# Mutating a minibinder against a Bacillus phage portal protein

Target, a phage portal protein from Bacillus (possibly one domain of it): MTVIKVNLEETVQEFEIGGKVYRLAYDDESLGRYLRRMRAFYRSSVDATNKKFDEMTEAEQDEMTAKALKEAEEIMDTFFGEGSFHPIYEACGKSMQNLYNVIEAVGEFLEDKASKVKAEKRASYVNRK

Starting binder: RRRFFRLLRRSAKSMRSLVLAFRVLLLTVLLYLIYAFDDDDDDDDEDEEEEILKVIIFFIEND

This is the structural model for those sequences.
Amino acid sequence: MTVIKVNLEETVQEFEIGGKVYRLAYDDESLGRYLRRMRAFYRSSVDATNKKFDEMTEAEQDEMTAKALKEAEEIMDTFFGEGSFHPIYEACGKSMQNLYNVIEAVGEFLEDKASKVKAEKRASYVNRK
Amino acid sequence: RRRFFRLLRRSAKSMRSLVLAFRVLLLTVLLYLIYAFDDDDDDDDEDEEEEILKVIIFFIEND
């Protein structure tokens, strides 16, 4: 029997945040979970856009900030696993700016993967006549 | 498209309200997932991307 070896890349990316390693799976099932979570976030964002930020009181702005942190918790726990948000936020010094940078790094990784998938699809799809 | 996504990230980073910048960043991550995960570039996905972009632009303009 002839065995053909197929090289397989892992579908997990590790991120070191505050001295701890967190794993982001990007297999099809995991990506589907992330997509559904982010669509739920989008729908909530559409529902919440009826009031301009500069028309908000300070109490309303504080509430919007608390909501943003809650949404970040749900998203981070979906991406990195339940219970991931609080250690990461603590490692960020409870700074939304540092948390933004963490999420930006995750987004850059996903954007890079998206671009490679599309480039590979175009290369295989090239039709010169 | 990579340049467009980079522009969205840089626009979010320069926003005065960190809360609004955060929402724009998350919506940009959603666009990455739609682009990568759904190989079907048909009508439904393009319409969804356009609607998400309108919301992103709304947040940027209301900063």

Every structure and every effect on binding here is computed, not measured.

## Arg9→Met + Tyr35→His + Glu51→Ala

The starting binder is the first template. Its Arg9 forms a salt bridge with target Glu111, Tyr35 lies against target Ala114 and Lys118, and Glu51 grazes target Tyr42. Introducing these mutations decreases predicted affinity, so the template stays. Met9 meets target Tyr100, His35 only brushes Lys118, and Ala51 remains peripheral. The lost bridge or reduced aromatic packing may be responsible.

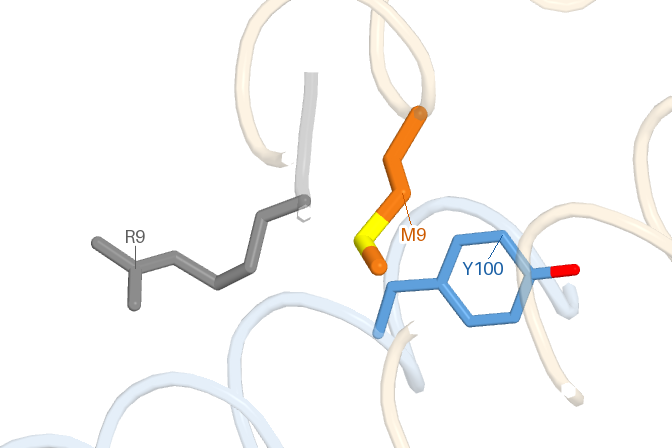
Arg9→Met near target Tyr100, with the old binder overlaid on the new pose (old side chain gray, new orange, target blue). Dashes in these pictures mark polar contacts in a single prediction; the text follows the consensus of the predictions, so the two can differ.

## Val19→Leu + Leu30→Ile + Ala36→Val

Along binder helix 2, Val19 touches target Met64 and Thr65, Leu30 target Met38 and Tyr42, and Ala36 target Ala114. The mutations are expected to weaken binding greatly and are dropped. The binder can no longer be placed reliably, so contacts cannot explain why.

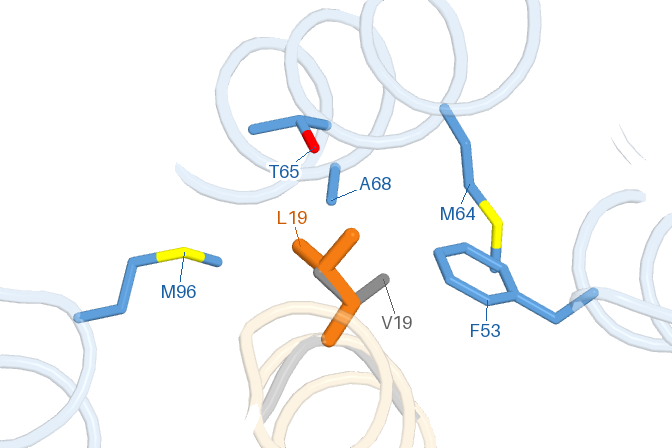
Val19→Leu among target Phe53, Met64, Thr65 and Met96.

## Arg1→Gln + Arg9→Phe + Phe22→Thr

Binder Arg1 has no stable partner, Arg9 pairs with target Glu111, and Phe22 nestles among target Ala72, Met96, Leu99, Tyr100 and Ile103. In the modelled complex, this variant binds about as favorably as the template, which is retained. Gln1 stays free, Phe9 touches target Glu104, and Thr22 hydrogen-bonds to Tyr100. New polar contacts may offset the lost packing.

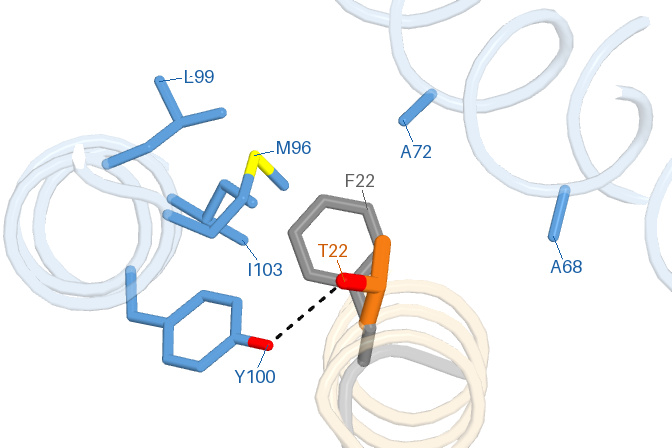
Phe22→Thr among target Ala72, Met96, Tyr100 and Ile103.

## Lys13→Arg + Arg23→Tyr + Ala36→Leu

Binder Lys13 contacts target Tyr100 and Glu104, and Ala36 touches target Ala114. Binder Arg23 contacts target Phe41 and Ser45 and pairs with Glu71, but sits near the target's positive Lys67. Predicted binding is improved, and this variant becomes the template.

Arg13 has no steady partner here. Tyr23 rests against target Phe41, Ser45 and Met64, while Leu36 extends to target Leu110 and Lys113. Broader nonpolar contact and relief from repulsion plausibly outweigh the lost salt bridges, though no mutation can be credited alone.

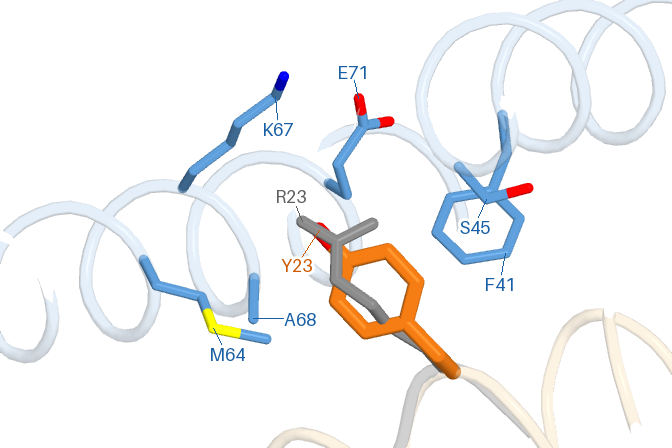
Arg23→Tyr among target Phe41, Ser45, Met64, Lys67 and Glu71.

## Ile52→Met

Ile52, in binder helix 3, leans on target Tyr42. Compared with the template, methionine produces looser predicted binding and is discarded. Met52 still touches Tyr42, so the contacts offer no clear explanation; a more flexible side chain may cost more to immobilize.

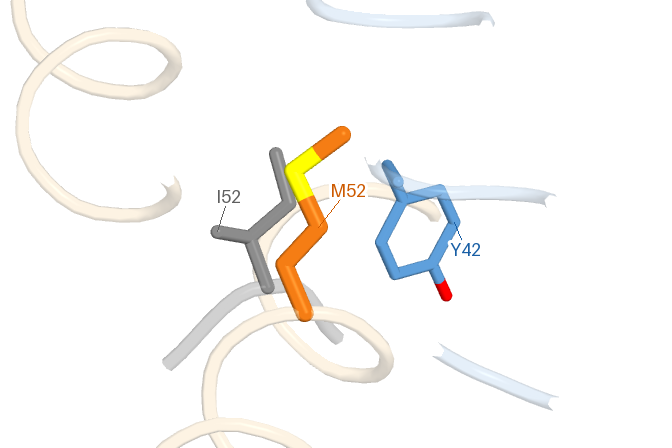
Ile52→Met beside target Tyr42.

## Leu25→Asn

Leu25, in binder helix 2, touches target Tyr100, Ile103 and Glu104. If you make this mutation, predicted binding roughly stays put, as does the template. Asn25 still meets Tyr100 and Ile103 and hydrogen-bonds to the Tyr100 backbone, perhaps compensating for lost hydrophobic surface.

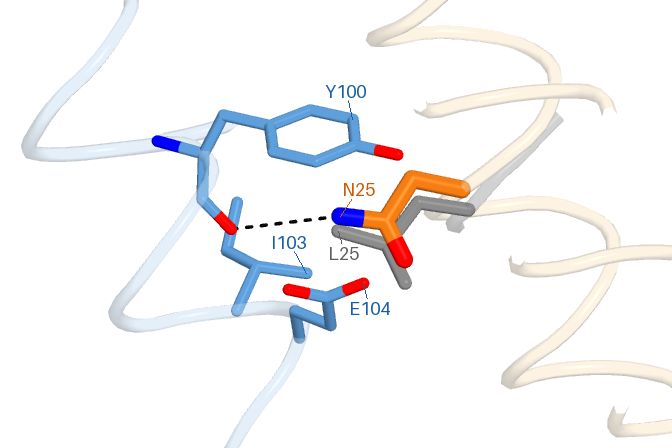
Leu25→Asn beside target Tyr100, Ile103 and Glu104.

## Arg2→Gln + Arg6→His + Leu30→Val

In binder helix 1, Arg2 and Arg6 graze target Glu111 and Glu104, respectively; in helix 2, Leu30 touches target Met38 and Tyr42. Introducing these mutations leaves predicted affinity essentially unchanged, and none is kept. Gln2 hydrogen-bonds to target Ser115, His6 brushes Glu111, and Val30 retains only Met38. Gains and losses may cancel.

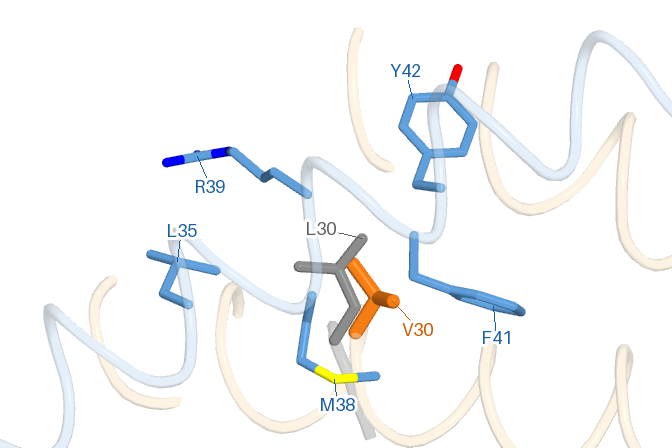
Leu30→Val near target Met38 and Tyr42.

## Glu48→Asp

Glu48, in binder helix 3, forms a salt bridge with target Arg39. Shortening it is expected to leave binding much as is, and the template stands. Asp48 keeps the bridge, suggesting that either length reaches.

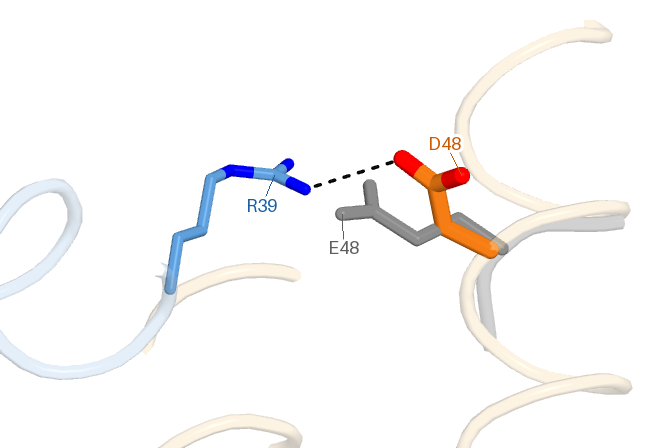
Glu48→Asp beside target Arg39.

## Ser17→Asn

Ser17, in the loop before binder helix 2, has no lasting target contact. In the computed complex, this variant binds more favorably than the template and replaces it. Asn17 lies against target Phe53, probably because its larger side chain can reach the ring.

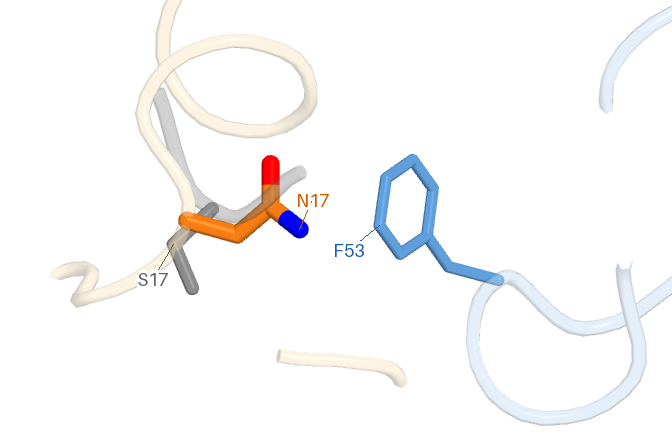
Ser17→Asn beside target Phe53.

## Phe5→Tyr + Leu25→Val + Leu26→Val

Binder Phe5 touches target Glu111; Leu25 meets target Tyr100, Ile103 and Glu104; and Leu26 sits among target Met38, Phe41, Ile75 and Ile103. Predicted binding is impaired, so the variant is set aside. Both valines keep those partners, but Tyr5 disengages and binder Phe22 loses target Leu99 and Tyr100. Valine's smaller size and lower helix propensity may also contribute.

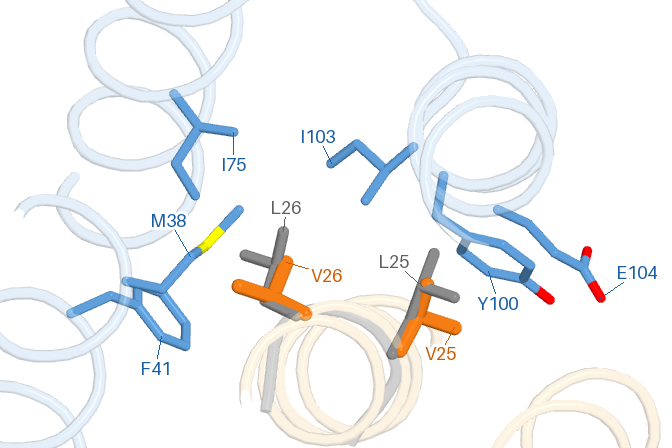
Leu25→Val + Leu26→Val among target Met38, Phe41, Tyr100 and Ile103.

## Leu33→Ala + Glu48→Ala + Glu51→Arg

Binder Leu33 fits among target Tyr34, Leu35, Met38 and Leu110, Glu48 pairs with target Arg39, and Glu51 skims target Tyr42. These mutations produce far looser predicted binding than the template and are dropped. No reliable arrangement emerges. Removing a hydrophobic anchor and a salt bridge together is a plausible cause.

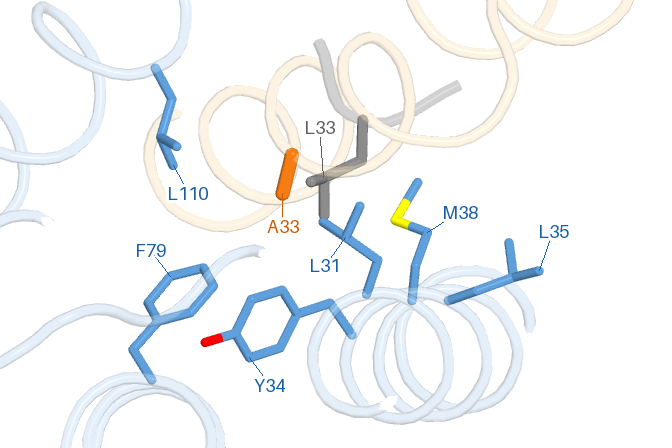
Leu33→Ala among target Tyr34, Leu35, Met38 and Leu110.

## Leu18→Pro + Ala21→Gly + Phe58→Lys

Binder Leu18 touches target Met96, Gln97 and Tyr100, Ala21 grazes that tyrosine, and Phe58 meets target Thr49. If you make these mutations, predicted binding hardly moves, and the template remains. Residue 18 now makes a backbone hydrogen bond with Tyr100, while Gly21 and Lys58 keep the old partners. Proline is probably tolerated because it sits at the start of helix 2.

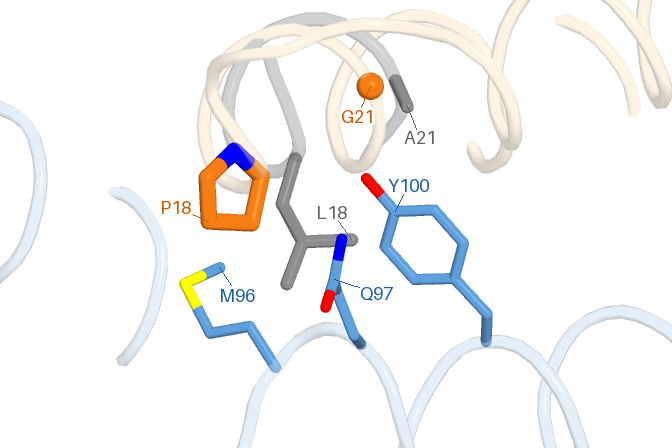
Leu18→Pro + Ala21→Gly near target Met96, Gln97 and Tyr100.

## Leu18→Pro + Phe22→Leu + Tyr32→Glu

Binder Leu18 and Phe22 share the patch around target Met96 and Tyr100, while Tyr32 covers target Gly107 and Glu111. Introducing these mutations increases predicted affinity, giving a new template.

Pro18 touches Met96 and makes a backbone hydrogen bond with Tyr100. Leu22 meets both, along with target Ala68. Glu32 keeps Gly107 but brings negative charge near Glu111. A better fit at the start of helix 2 may outweigh that repulsion, although the mutations' effects are not separated.

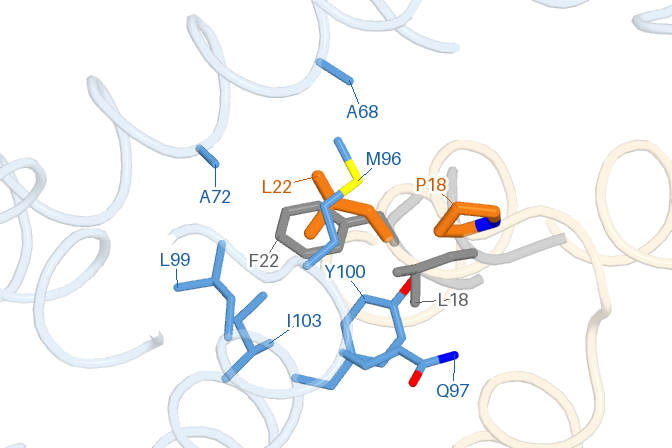
Leu18→Pro + Phe22→Leu near target Ala68, Met96 and Tyr100.

## Asn17→Ser + Leu30→Ala + Phe37→Glu

Binder Asn17 touches target Phe53, Leu30 target Met38 and Tyr42, and Phe37 target Leu31 and Leu35. This combination is expected to weaken binding and is not kept. Ser17 only grazes Phe53, Ala30 loses Tyr42, and Glu37 places a charge against the leucines. Undoing the earlier gain at position 17 probably contributes, and the other mutations may too.

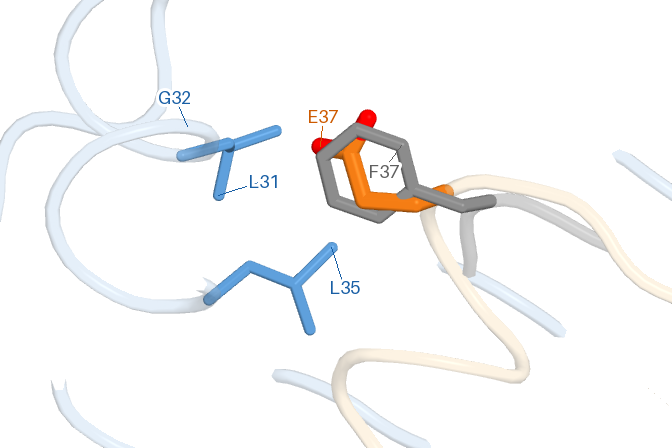
Phe37→Glu beside target Leu31, Gly32 and Leu35.

## Asp38→Thr

Asp38, in the loop after binder helix 2, makes a backbone hydrogen bond with target Lys118. In the modelled complex, this variant binds about as favorably as the template, which stays. Thr38 keeps the bond, so the side chain seems to matter little.

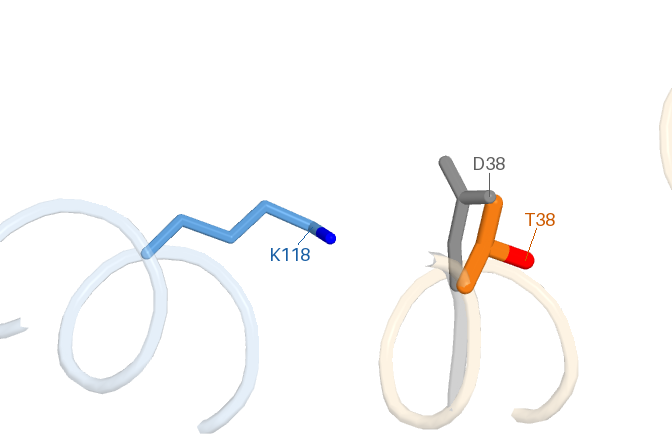
Asp38→Thr beside target Lys118.

## Glu51→Gly

Glu51, in binder helix 3, lightly touches target Tyr42. Predicted binding is roughly preserved, and the template is unchanged. Gly51 is similarly marginal, suggesting that the glutamate adds little.

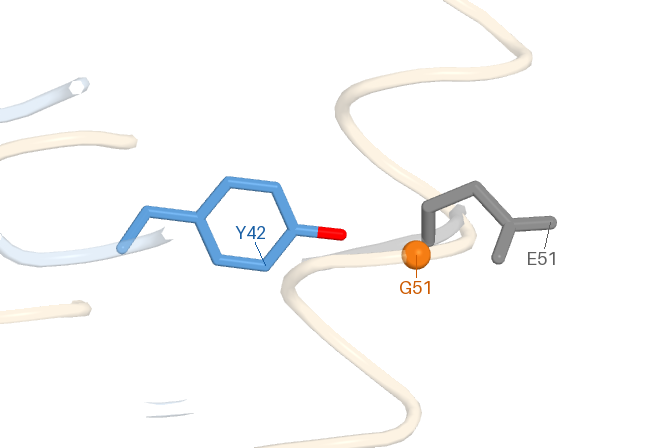
Glu51→Gly near target Tyr42.

## Ser11→Ala

Ser11, in binder helix 1, has no regular target partner. Alanine produces nearly equivalent predicted binding and is not adopted. Ala11 also stays off the interface, which likely explains the result.

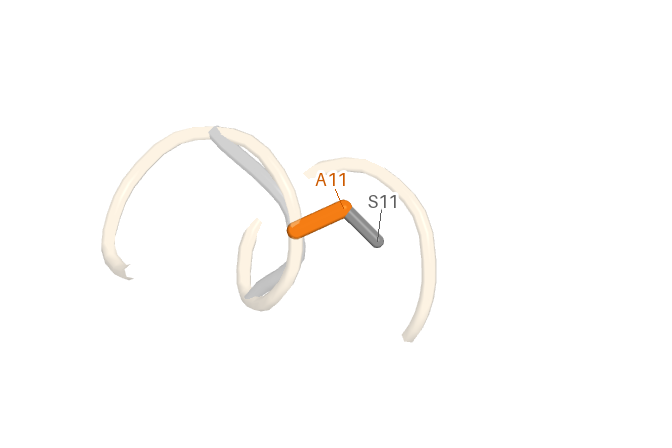
Ser11→Ala, with no target residue close enough to draw.

## Ala21→Gly + Leu33→Ile + Glu50→Lys

Binder Ala21 touches target Tyr100, Leu33 sits among target Tyr34, Leu35, Met38 and Leu110, and Glu50 has no steady partner. If you make these mutations, predicted binding stays about level, and the template holds. Gly21 only brushes Tyr100, and Lys50 remains free. Ile33 trades Met38 for target Phe79, apparently preserving the hydrophobic anchor.

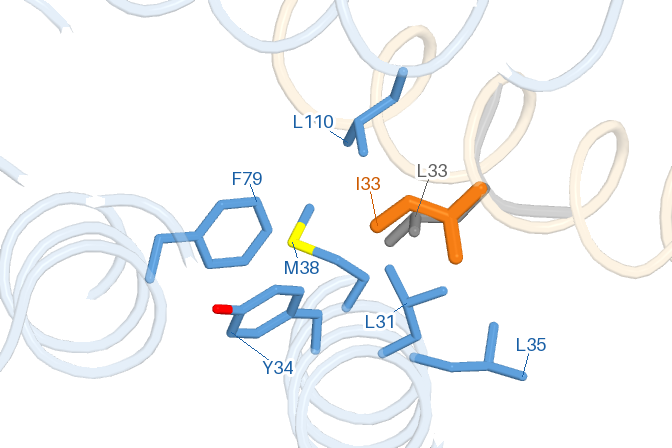
Leu33→Ile among target Tyr34, Leu35, Met38, Phe79 and Leu110.

## Glu32→Gln

Binder Glu32 rests on target Gly107, near the target's like-charged Glu111. Introducing glutamine leaves predicted affinity about unchanged, so it is not carried forward. Gln32 hydrogen-bonds to Glu111 and the Gly107 backbone. These seemingly better contacts do not explain the flat result.

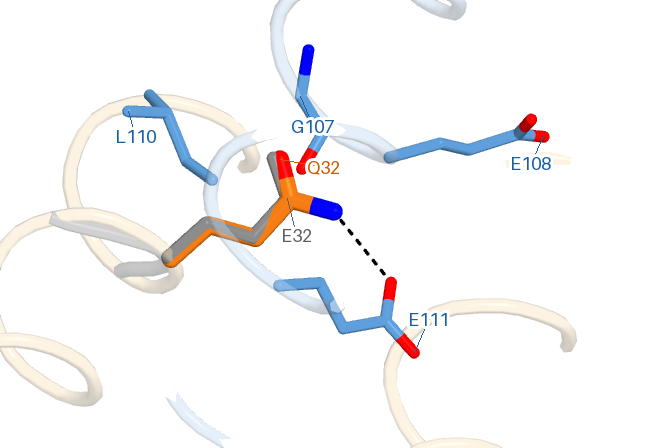
Glu32→Gln beside target Gly107 and Glu111.

## What this target wants from a binder

The best design carries Lys13→Arg + Ser17→Asn + Leu18→Pro + Phe22→Leu + Arg23→Tyr + Tyr32→Glu + Ala36→Leu. It is predicted to bind far better than the starting binder, with a confidently modelled interface.

Final binder: RRRFFRLLRRSARSMRNPVLALYVLLLTVLLELIYLFDDDDDDDDEDEEEEILKVIIFFIEND

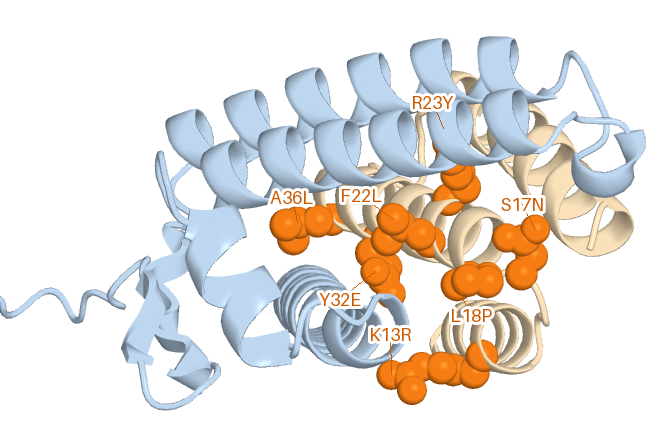
The final complex, with the target pale blue, the binder pale orange and the mutated side chains as orange spheres.

The predictions favor a largely hydrophobic helix 2 carrying the interface. Binder Leu26, Leu27, Leu30, Leu33 and Phe37 cover the target surface around Leu35, Met38, Phe41 and Tyr42. Leucine at binder positions 22 and 36, tyrosine at 23 and proline at 18 are favored in combination with other mutations; only asparagine at 17, against target Phe53, gives a predicted gain in isolation.

On the flanks, the modelled binder pairs Arg9 and Arg13 with the target's acidic stretch of Glu104, Glu108 and Glu111. Either acid at binder position 48 suits target Arg39, and isoleucine at 52 is preferred to methionine against target Tyr42. Binder positions 11, 25, 32, 38 and 51 each tolerate the single substitution tried.

The predictions argue against stripping binder Leu33 and Glu48 together, shortening both Leu25 and Leu26 to valine, or putting an acid at 37, though each warning comes from a combined variant. They also caution against assuming that conservative swaps are safe: Val19→Leu + Leu30→Ile + Ala36→Val looks mild, yet greatly weakens predicted binding.